Variants of a minibinder against the Bsp6I restriction endonuclease

The starting design was a 63-residue minibinder that laid its third strand alongside a strand of its target, the Bsp6I restriction endonuclease from Bacillota, with a loop and a helix resting on the surface nearby. Every structure here was predicted, and every outcome was computed from those structures rather than measured.

Target sequence: MIVNNMLLKLPEGDFYSEVLTFGNEDLTSLASIYKNWRNLCDELENIGARKVNLPEGLSESAFCLAKGMVRLTKSISGANTSFDAYDPNEERGNNRIQIKACSILPDLTSFGPKSEWDRIFFVDFYREGNWDGTFDVYEINTNDVYNHKVNATQTLREQQL

Starting binder: MVNSEEFRAPNGRLIREKISKKYGIIFERFPLLEGDDAELTEADLERLERVERKLEEFLKRYR

Predicted starting complex, target first:
């Protein structure tokens, strides 16, 4: 993992900001984190305790490595940075990425009222009990979801202004 | 309901795309641990159908 500065092309303008970049050298660390998470869950189950949720840092980093995307380290003055990752290979308006780690698709209204993103991905390491070290990625790429009314208040898009 | 198409991603990893004609859902699988490339199975098609049903249930709450 490398921390560097990158020009981000956001709807609010261009910003030179710090990002995390992932490479193949990170596979060993991510695999170790996954194994430790699995072992912890197994040991908790052995004493009748609830499992620990998948760490957000594991799922987001694995996703970014697999998709060639970067993570922001901090907020940017003058921009909405509620998205989780940035796709440097996409144009403005298609490069702000939301990531949800889940065993089942989350409720799409679980975002904050000012959540802004262009594309959303769901990352599933649980795979309905098939914890074999593979993970599944779903992209829901339909205007019907993004433009869907959350009723009398707004659509998801209108929440982004 | 669900129709599926498969293709390989430009980065050389096996990627299975399933497109719900209604919602444009794209499905990809990645190995984190060293081991098998994940072949798309009949169980994966059933899982994608469950994902589509959950999305329909979500959208119904706002109609």
């Amino acid at each position: 993992m490398i921390v560097n500065n990158m020009l981000l092309k956001l709807p609010e303008g261009d910003f030179y900001s710090e990002v995390l970049t992932f490479g193949n050298e990170d596979l060993t660390s991510l695999a170790s984190i996954y194994k430790n998470w699995r072992n912890l869950c197994d040991e908790l189950e052995n004493i009748g305790a609830r499992k620990v949720n998948l760490p957000e840092g594991l799922s987001e980093s694995a996703f970014c490595l697999a998709k060639g995307m970067v993570r922001l380290t901090k907020s940017i003055s003058g921009a909405n940075t509620s998205f989780d990752a940035y796709d440097p290979n996409e144009e403005r308006g298609n490069n702000r990425i939301q990531i949800k780690a889940c065993s089942i698709l989350p409720d799409l209204t679980s975002f904050g009222p000012k959540s802004e993103w262009d594309r959303i991905f769901f990352v599933d390491f649980y795979r309905e009990g098939n914890w074999d070290g593979t993970f599944d990625v779903y992209e829901i790429n339909t205007n019907d979801v993004y433009n869907h009314k959350v009723n009398a208040t707004q659509t998801l898009r209108e929440q982004q202004l | 309901m669900v129709n599926s198409e498969e293709f390989r991603a430009p980065n050389g990893r096996l990627i299975r795309e399933k497109i719900s004609k209604k919602y444009g859902i794209i499905f990809e699988r990645f190995p984190l641990l060293e081991g098998d490339d994940a072949e798309l199975t009949e169980a994966d098609l059933e899982r994608l159908e469950r994902v589509e049903r959950k999305l329909e249930e979500f959208l119904k709450r706002y109609r």

The binder's Ile26, Glu28 and Phe30 made backbone hydrogen bonds with the target's Glu139, Val137 and Phe135. Its loop residues Leu32 and Leu33 met target Tyr34, and its helix ran past target Tyr138 and Leu108. Each mutant was made from, and compared with, the best design so far, which I will call the template.

The first mutant, Ile25→Ala/Leu32→Met, was less likely to bind, by the model. Binder Ile25 had only grazed the target strand, while Leu32 had nestled among target Leu30, Tyr34, Phe125 and Phe135. The mutant could not be placed reliably, and neither change could be blamed alone.

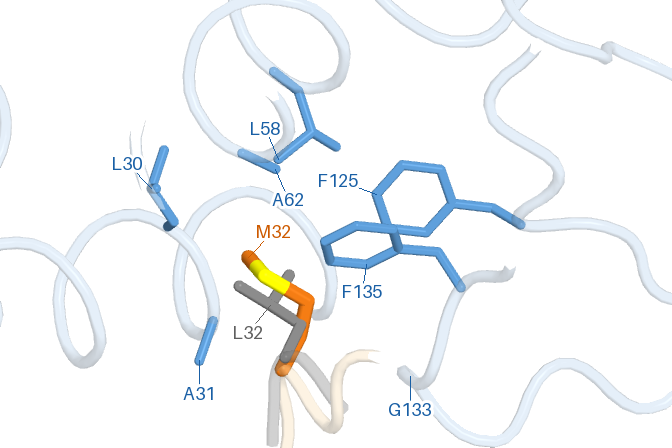
Leu32→Met, with the old side chain in gray, the new one in orange, and target residues including Leu30, Phe125 and Phe135 in blue. Here and below, any dashes link polar atoms that lie close in one sampled model; a bond that most other predictions lack is treated as absent in the text.

Leu55→Ser, in the helix, was computed to be unfavorable. The leucine had rested against target Leu108, and a small polar serine probably could not replace that hydrophobic contact, though the mutant's position on the target was uncertain.

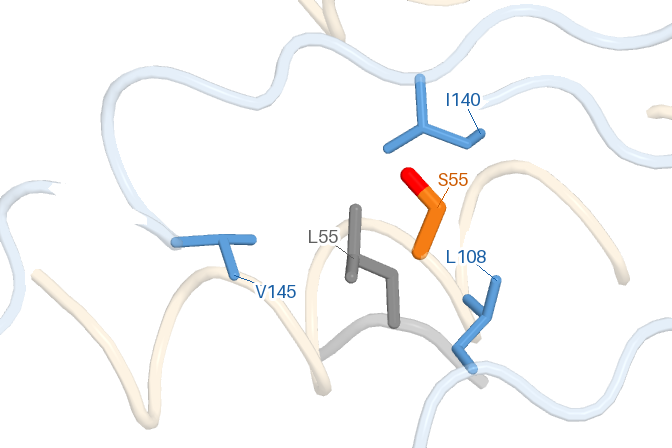
Leu55→Ser beside target Leu108, Ile140 and Val145.

With Ile25→Asn, the modelled interaction got weaker. The isoleucine had lightly brushed target Tyr138, Glu139 and Ile140, and no trustworthy arrangement emerged for the mutant. Isoleucine suits a strand better than asparagine or alanine does, so it may have helped hold the binder's shape.

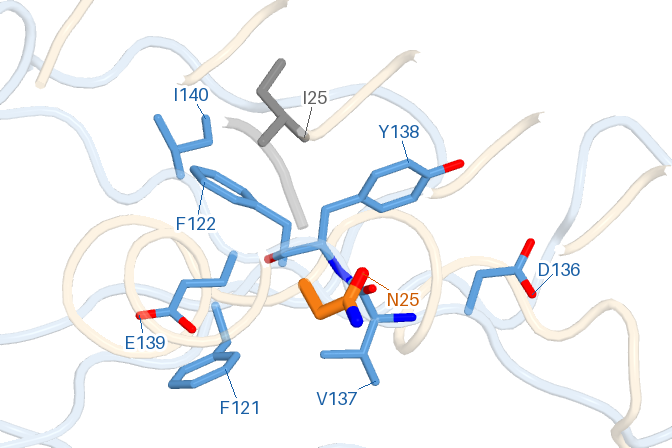
Ile25→Asn laid onto the template's pose, near target Tyr138, Glu139 and Ile140.

Asp36→Ala was expected to help. This loop aspartate had had no steady partner on the target, whereas alanine settled against target Gly133. A small uncharged side chain may have let the loop approach more easily. This mutant became the template.

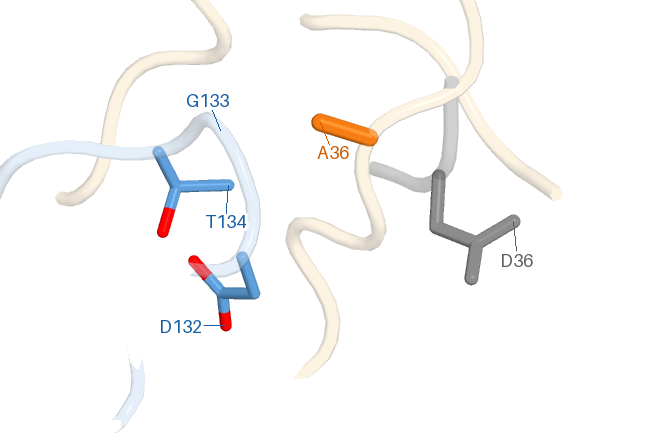
Asp36→Ala beside target Asp132, Gly133 and Thr134.

Asn11→Asp left predicted binding about the same. Neither residue at this loop position made lasting contact with the target. Elsewhere, binder Arg47 gained a hydrogen bond to target Tyr138, but the change was not kept.

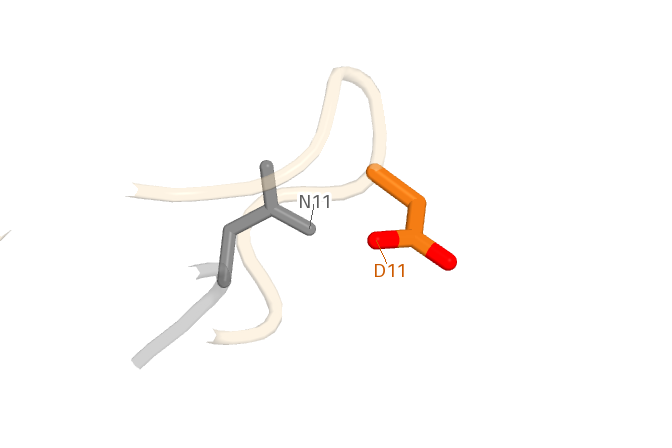
Asn11→Asp with the old binder laid onto the new pose and no target residue close enough to draw.

Arg50→Val was computed to be roughly neutral. The helix arginine had formed a salt bridge with target Glu128, and valine found no steady contact, so that bridge was apparently dispensable. The template kept its arginine.

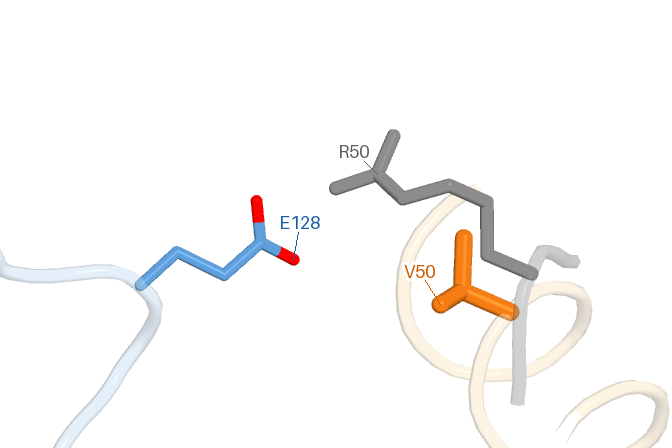
Arg50→Val beside target Glu128.

Arg47→Glu, one helical turn away, was expected to hurt. The arginine had lain against target Glu128 and formed a salt bridge with it, despite the nearby positive charge of target Arg127. Glutamate scarcely reached Glu128, and the bridge from binder Arg50 went too. Repulsion between the two glutamates was a plausible cause.

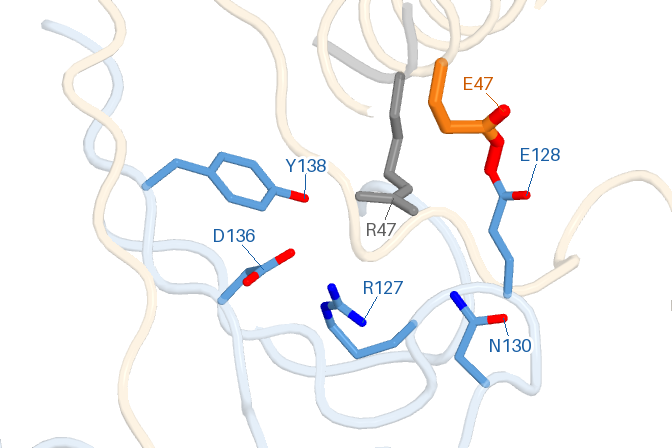
Arg47→Glu among target Arg127, Glu128, Asp136 and Tyr138.

Leu55→Glu weakened the modelled interaction. In this template the leucine touched target Val145. Glutamate lay against target Leu108 instead, and binder Val51 lost its contact with target Tyr138. Together with the serine result, this suggested a hydrophobic patch ill suited to polar side chains.

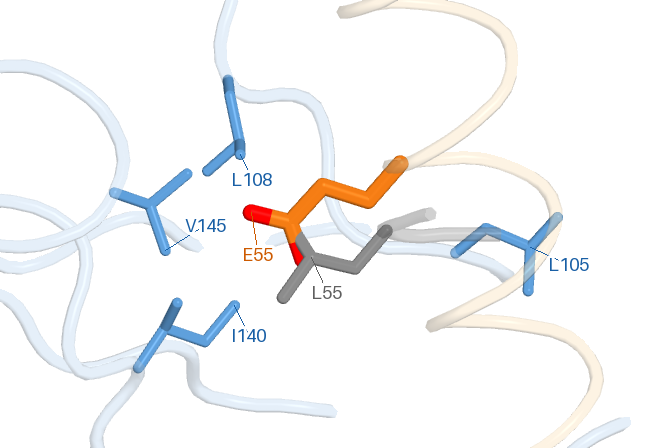
Leu55→Glu among target Leu105, Leu108, Ile140 and Val145.

Gly24→Asn made little difference to predicted binding. Both residues at this strand position only skimmed the target around Glu139 and Asn141, and the glycine stayed.

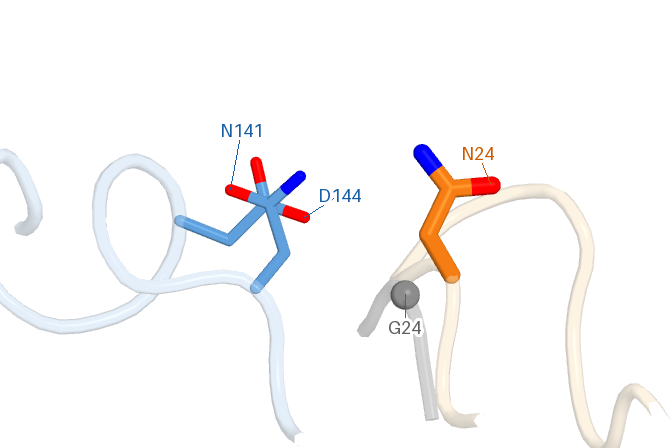
Gly24→Asn beside target Asn141 and Asp144.

The Ile15→Tyr mutant was more likely to bind, by the model. Neither side chain, on the binder's second strand, steadily touched the target. Binder Arg47 gained a hydrogen bond to target Tyr138, but it had also done so in the neutral Asn11→Asp mutant, so the contacts did not explain the gain. Tyr15 joined Ala36 in the template.

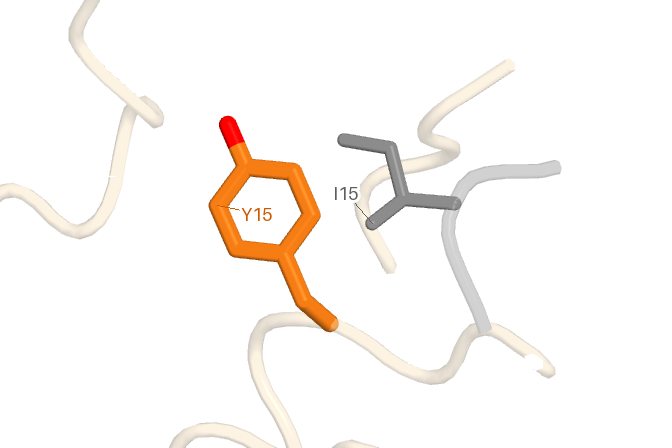
Ile15→Tyr with the old binder laid onto the new pose and no target residue near enough to show.

Phe30→Ile/Ala38→Ile made the modelled interaction much stronger. On the strand, Ile30 kept the phenylalanine's contacts with target Ala66, Phe135 and Val137 but lost Lys67. Loop position 38 just grazed target Thr134 before and after. Farther off, binder Pro10 came to rest on target Lys67 and Gly68, and binder Asn11 gained a backbone hydrogen bond to target Asn24. Binder Leu32 lost target Leu30, while target Arg127 lost both a salt bridge with binder Asp44 and its like-charge encounter with binder Arg47. This mutant alone could not divide the credit, and both changes were carried forward.

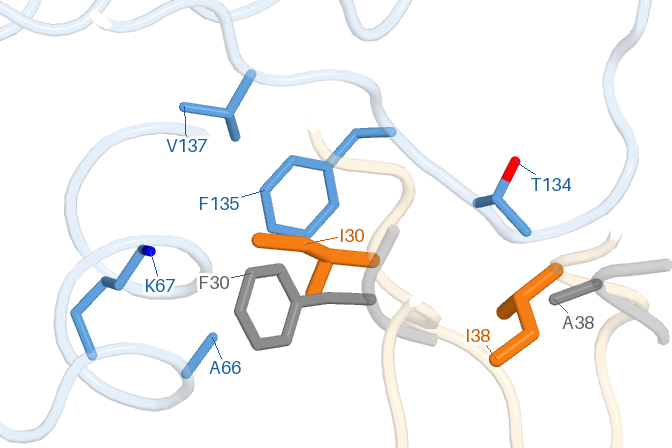
Phe30→Ile/Ala38→Ile with target Ala66, Lys67, Thr134, Phe135 and Val137.

Asn11→Asp, tried on this template, was computed to be unfavorable. Position 11 now lay against target Leu65 and made a backbone hydrogen bond to target Asn24. Aspartate kept both contacts, and binder Leu32 regained target Leu30, so no lost contact explained the result. Perhaps a charge that had been harmless away from the target became costly against it.

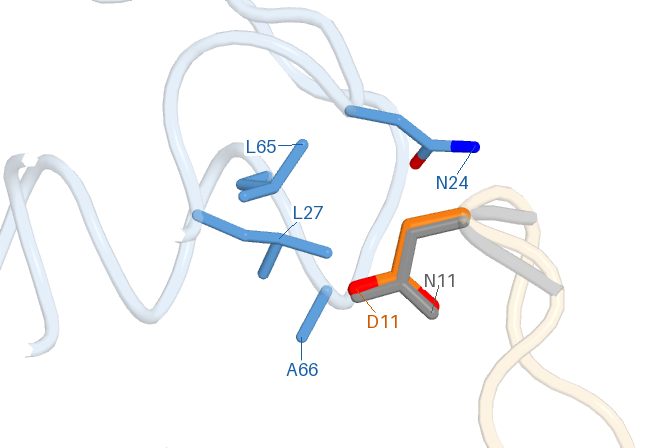
Asn11→Asp beside target Asn24, Leu27, Leu65 and Ala66.

The Ile26→Asn/Arg63→Thr mutant was far less likely to bind, by the model. Asn26 kept the backbone pairing with target Glu139 and even added a hydrogen bond to it, while the binder's terminal position 63 touched the target only faintly either way. Its neighbor Tyr62, however, lost a backbone hydrogen bond to target Gln159 and a contact with Gln160. A less stable strand or a displaced helix end could have been responsible, but the two changes were not separated.

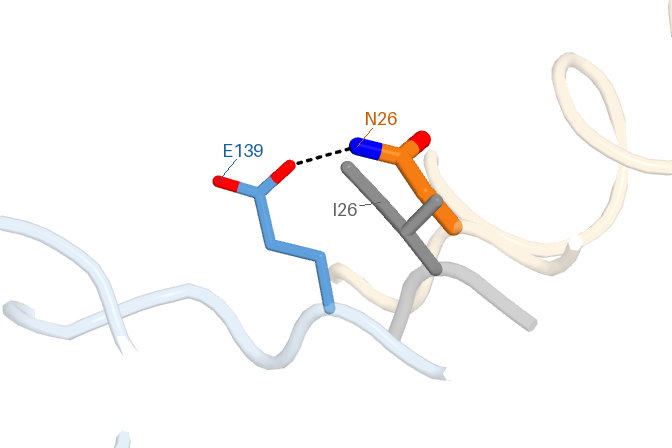
Ile26→Asn beside target Glu139.

Arg29→Glu was expected to hurt badly. This strand arginine had leaned on target Thr134 and formed a salt bridge with Asp136, although target Arg127 was close by. The mutant had no dependable placement, but glutamate would presumably have turned the attraction to Asp136 into repulsion.

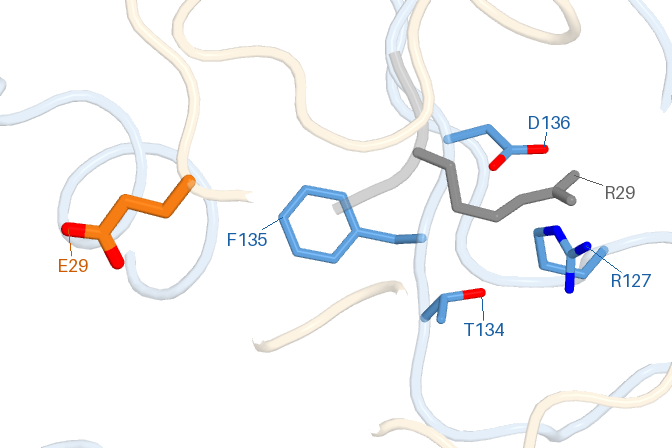
Arg29→Glu laid onto the template's pose, near target Arg127, Thr134 and Asp136.

With Phe27→Leu, the modelled interaction got much weaker. Leucine still touched target Asp136 and Tyr138 from the strand, but contacts shifted elsewhere. Binder Pro10 lost target Gly68, binder Leu32 traded target Phe135 for Leu30, and binder Tyr62 lost its bond to target Gln159, while binder Phe58 picked up target Leu156. The larger aromatic ring may have helped seat the whole binder.

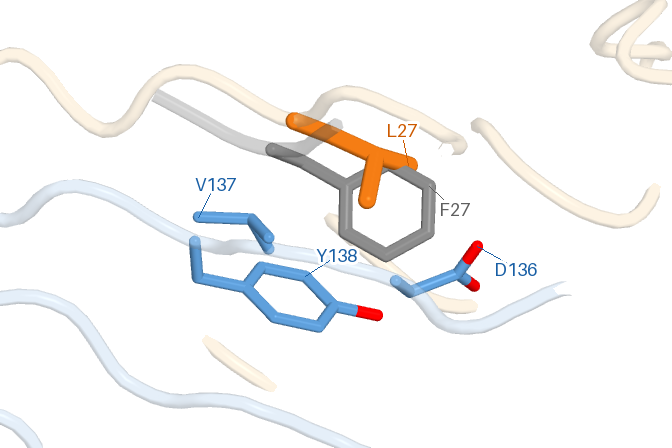
Phe27→Leu beside target Asp136, Val137 and Tyr138.

Ile30→Phe was computed to be favorable. Restoring the ring recovered the contact with target Lys67 and kept those with Ala66, Phe135 and Val137, probably filling the site better. This mutant became the template. Of the earlier pair of changes it retained only Ala38→Ile, which therefore accounted for that large predicted gain, though its faint contact with target Thr134 did not explain why.

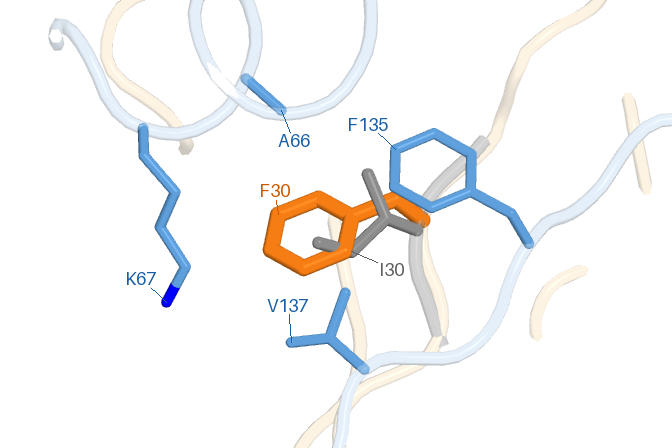
Ile30→Phe among target Ala66, Lys67, Phe135 and Val137.

Glu28→Lys made binding less likely, by the model. The strand's backbone hydrogen bond with target Val137 survived, but a salt bridge with target Lys67 gave way to two neighboring positive charges, the likely source of the penalty. The glutamate stayed.

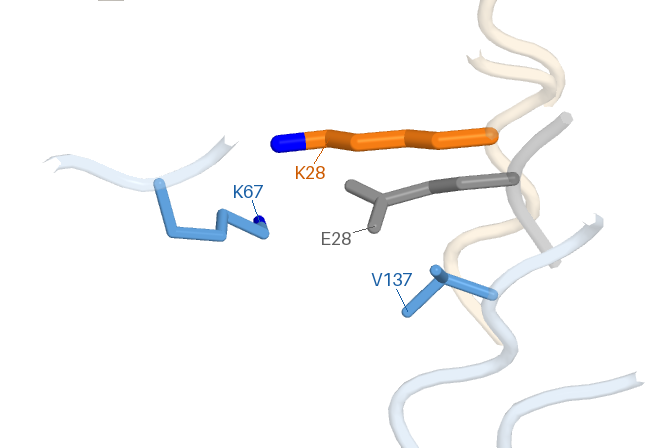
Glu28→Lys beside target Lys67 and Val137.

The best design of the series carried Ile15→Tyr/Asp36→Ala/Ala38→Ile. Its interface was predicted with confidence, and by the model it was far more likely to bind than the starting design.

Final binder: MVNSEEFRAPNGRLYREKISKKYGIIFERFPLLEGADIELTEADLERLERVERKLEEFLKRYR

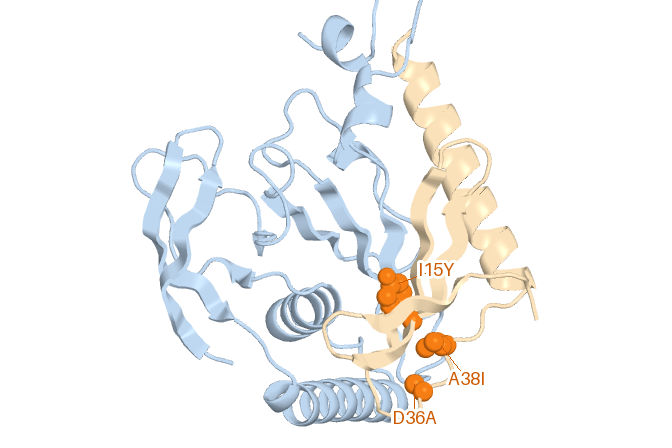
The whole final complex, with the target in pale blue, the binder in pale orange, and the side chains that differ from the start as orange spheres.

So what did this target want from a binder? The predictions favored a strand paired with the target's own from Phe135 to Glu139, carrying aromatic rings at binder positions 27 and 30. They favored complementary charges between those rings, with binder Glu28 facing target Lys67 and binder Arg29 facing target Asp136. Isoleucine was preferred at binder position 25 and, on the evidence of a double change only, at 26.

In the binder's helix, the predictions favored a positive Arg47 near target Glu128 and a hydrophobic Leu55 against target Leu108 and Val145. In the loop, Leu32 and Leu33 supplied hydrophobic contacts, though neither was tested alone, and a small uncharged Ala36 suited target Gly133. Binder Tyr15 and Ile38 were favored despite little or no direct contact, while positions 24 and 50 tolerated the changes tried. What the predictions disfavored was reversing the binder's charges at 28, 29 or 47, replacing its rings at 27 or 30 with smaller side chains, putting polar residues at 25 or 55, and placing aspartate at 11 once that loop met the target.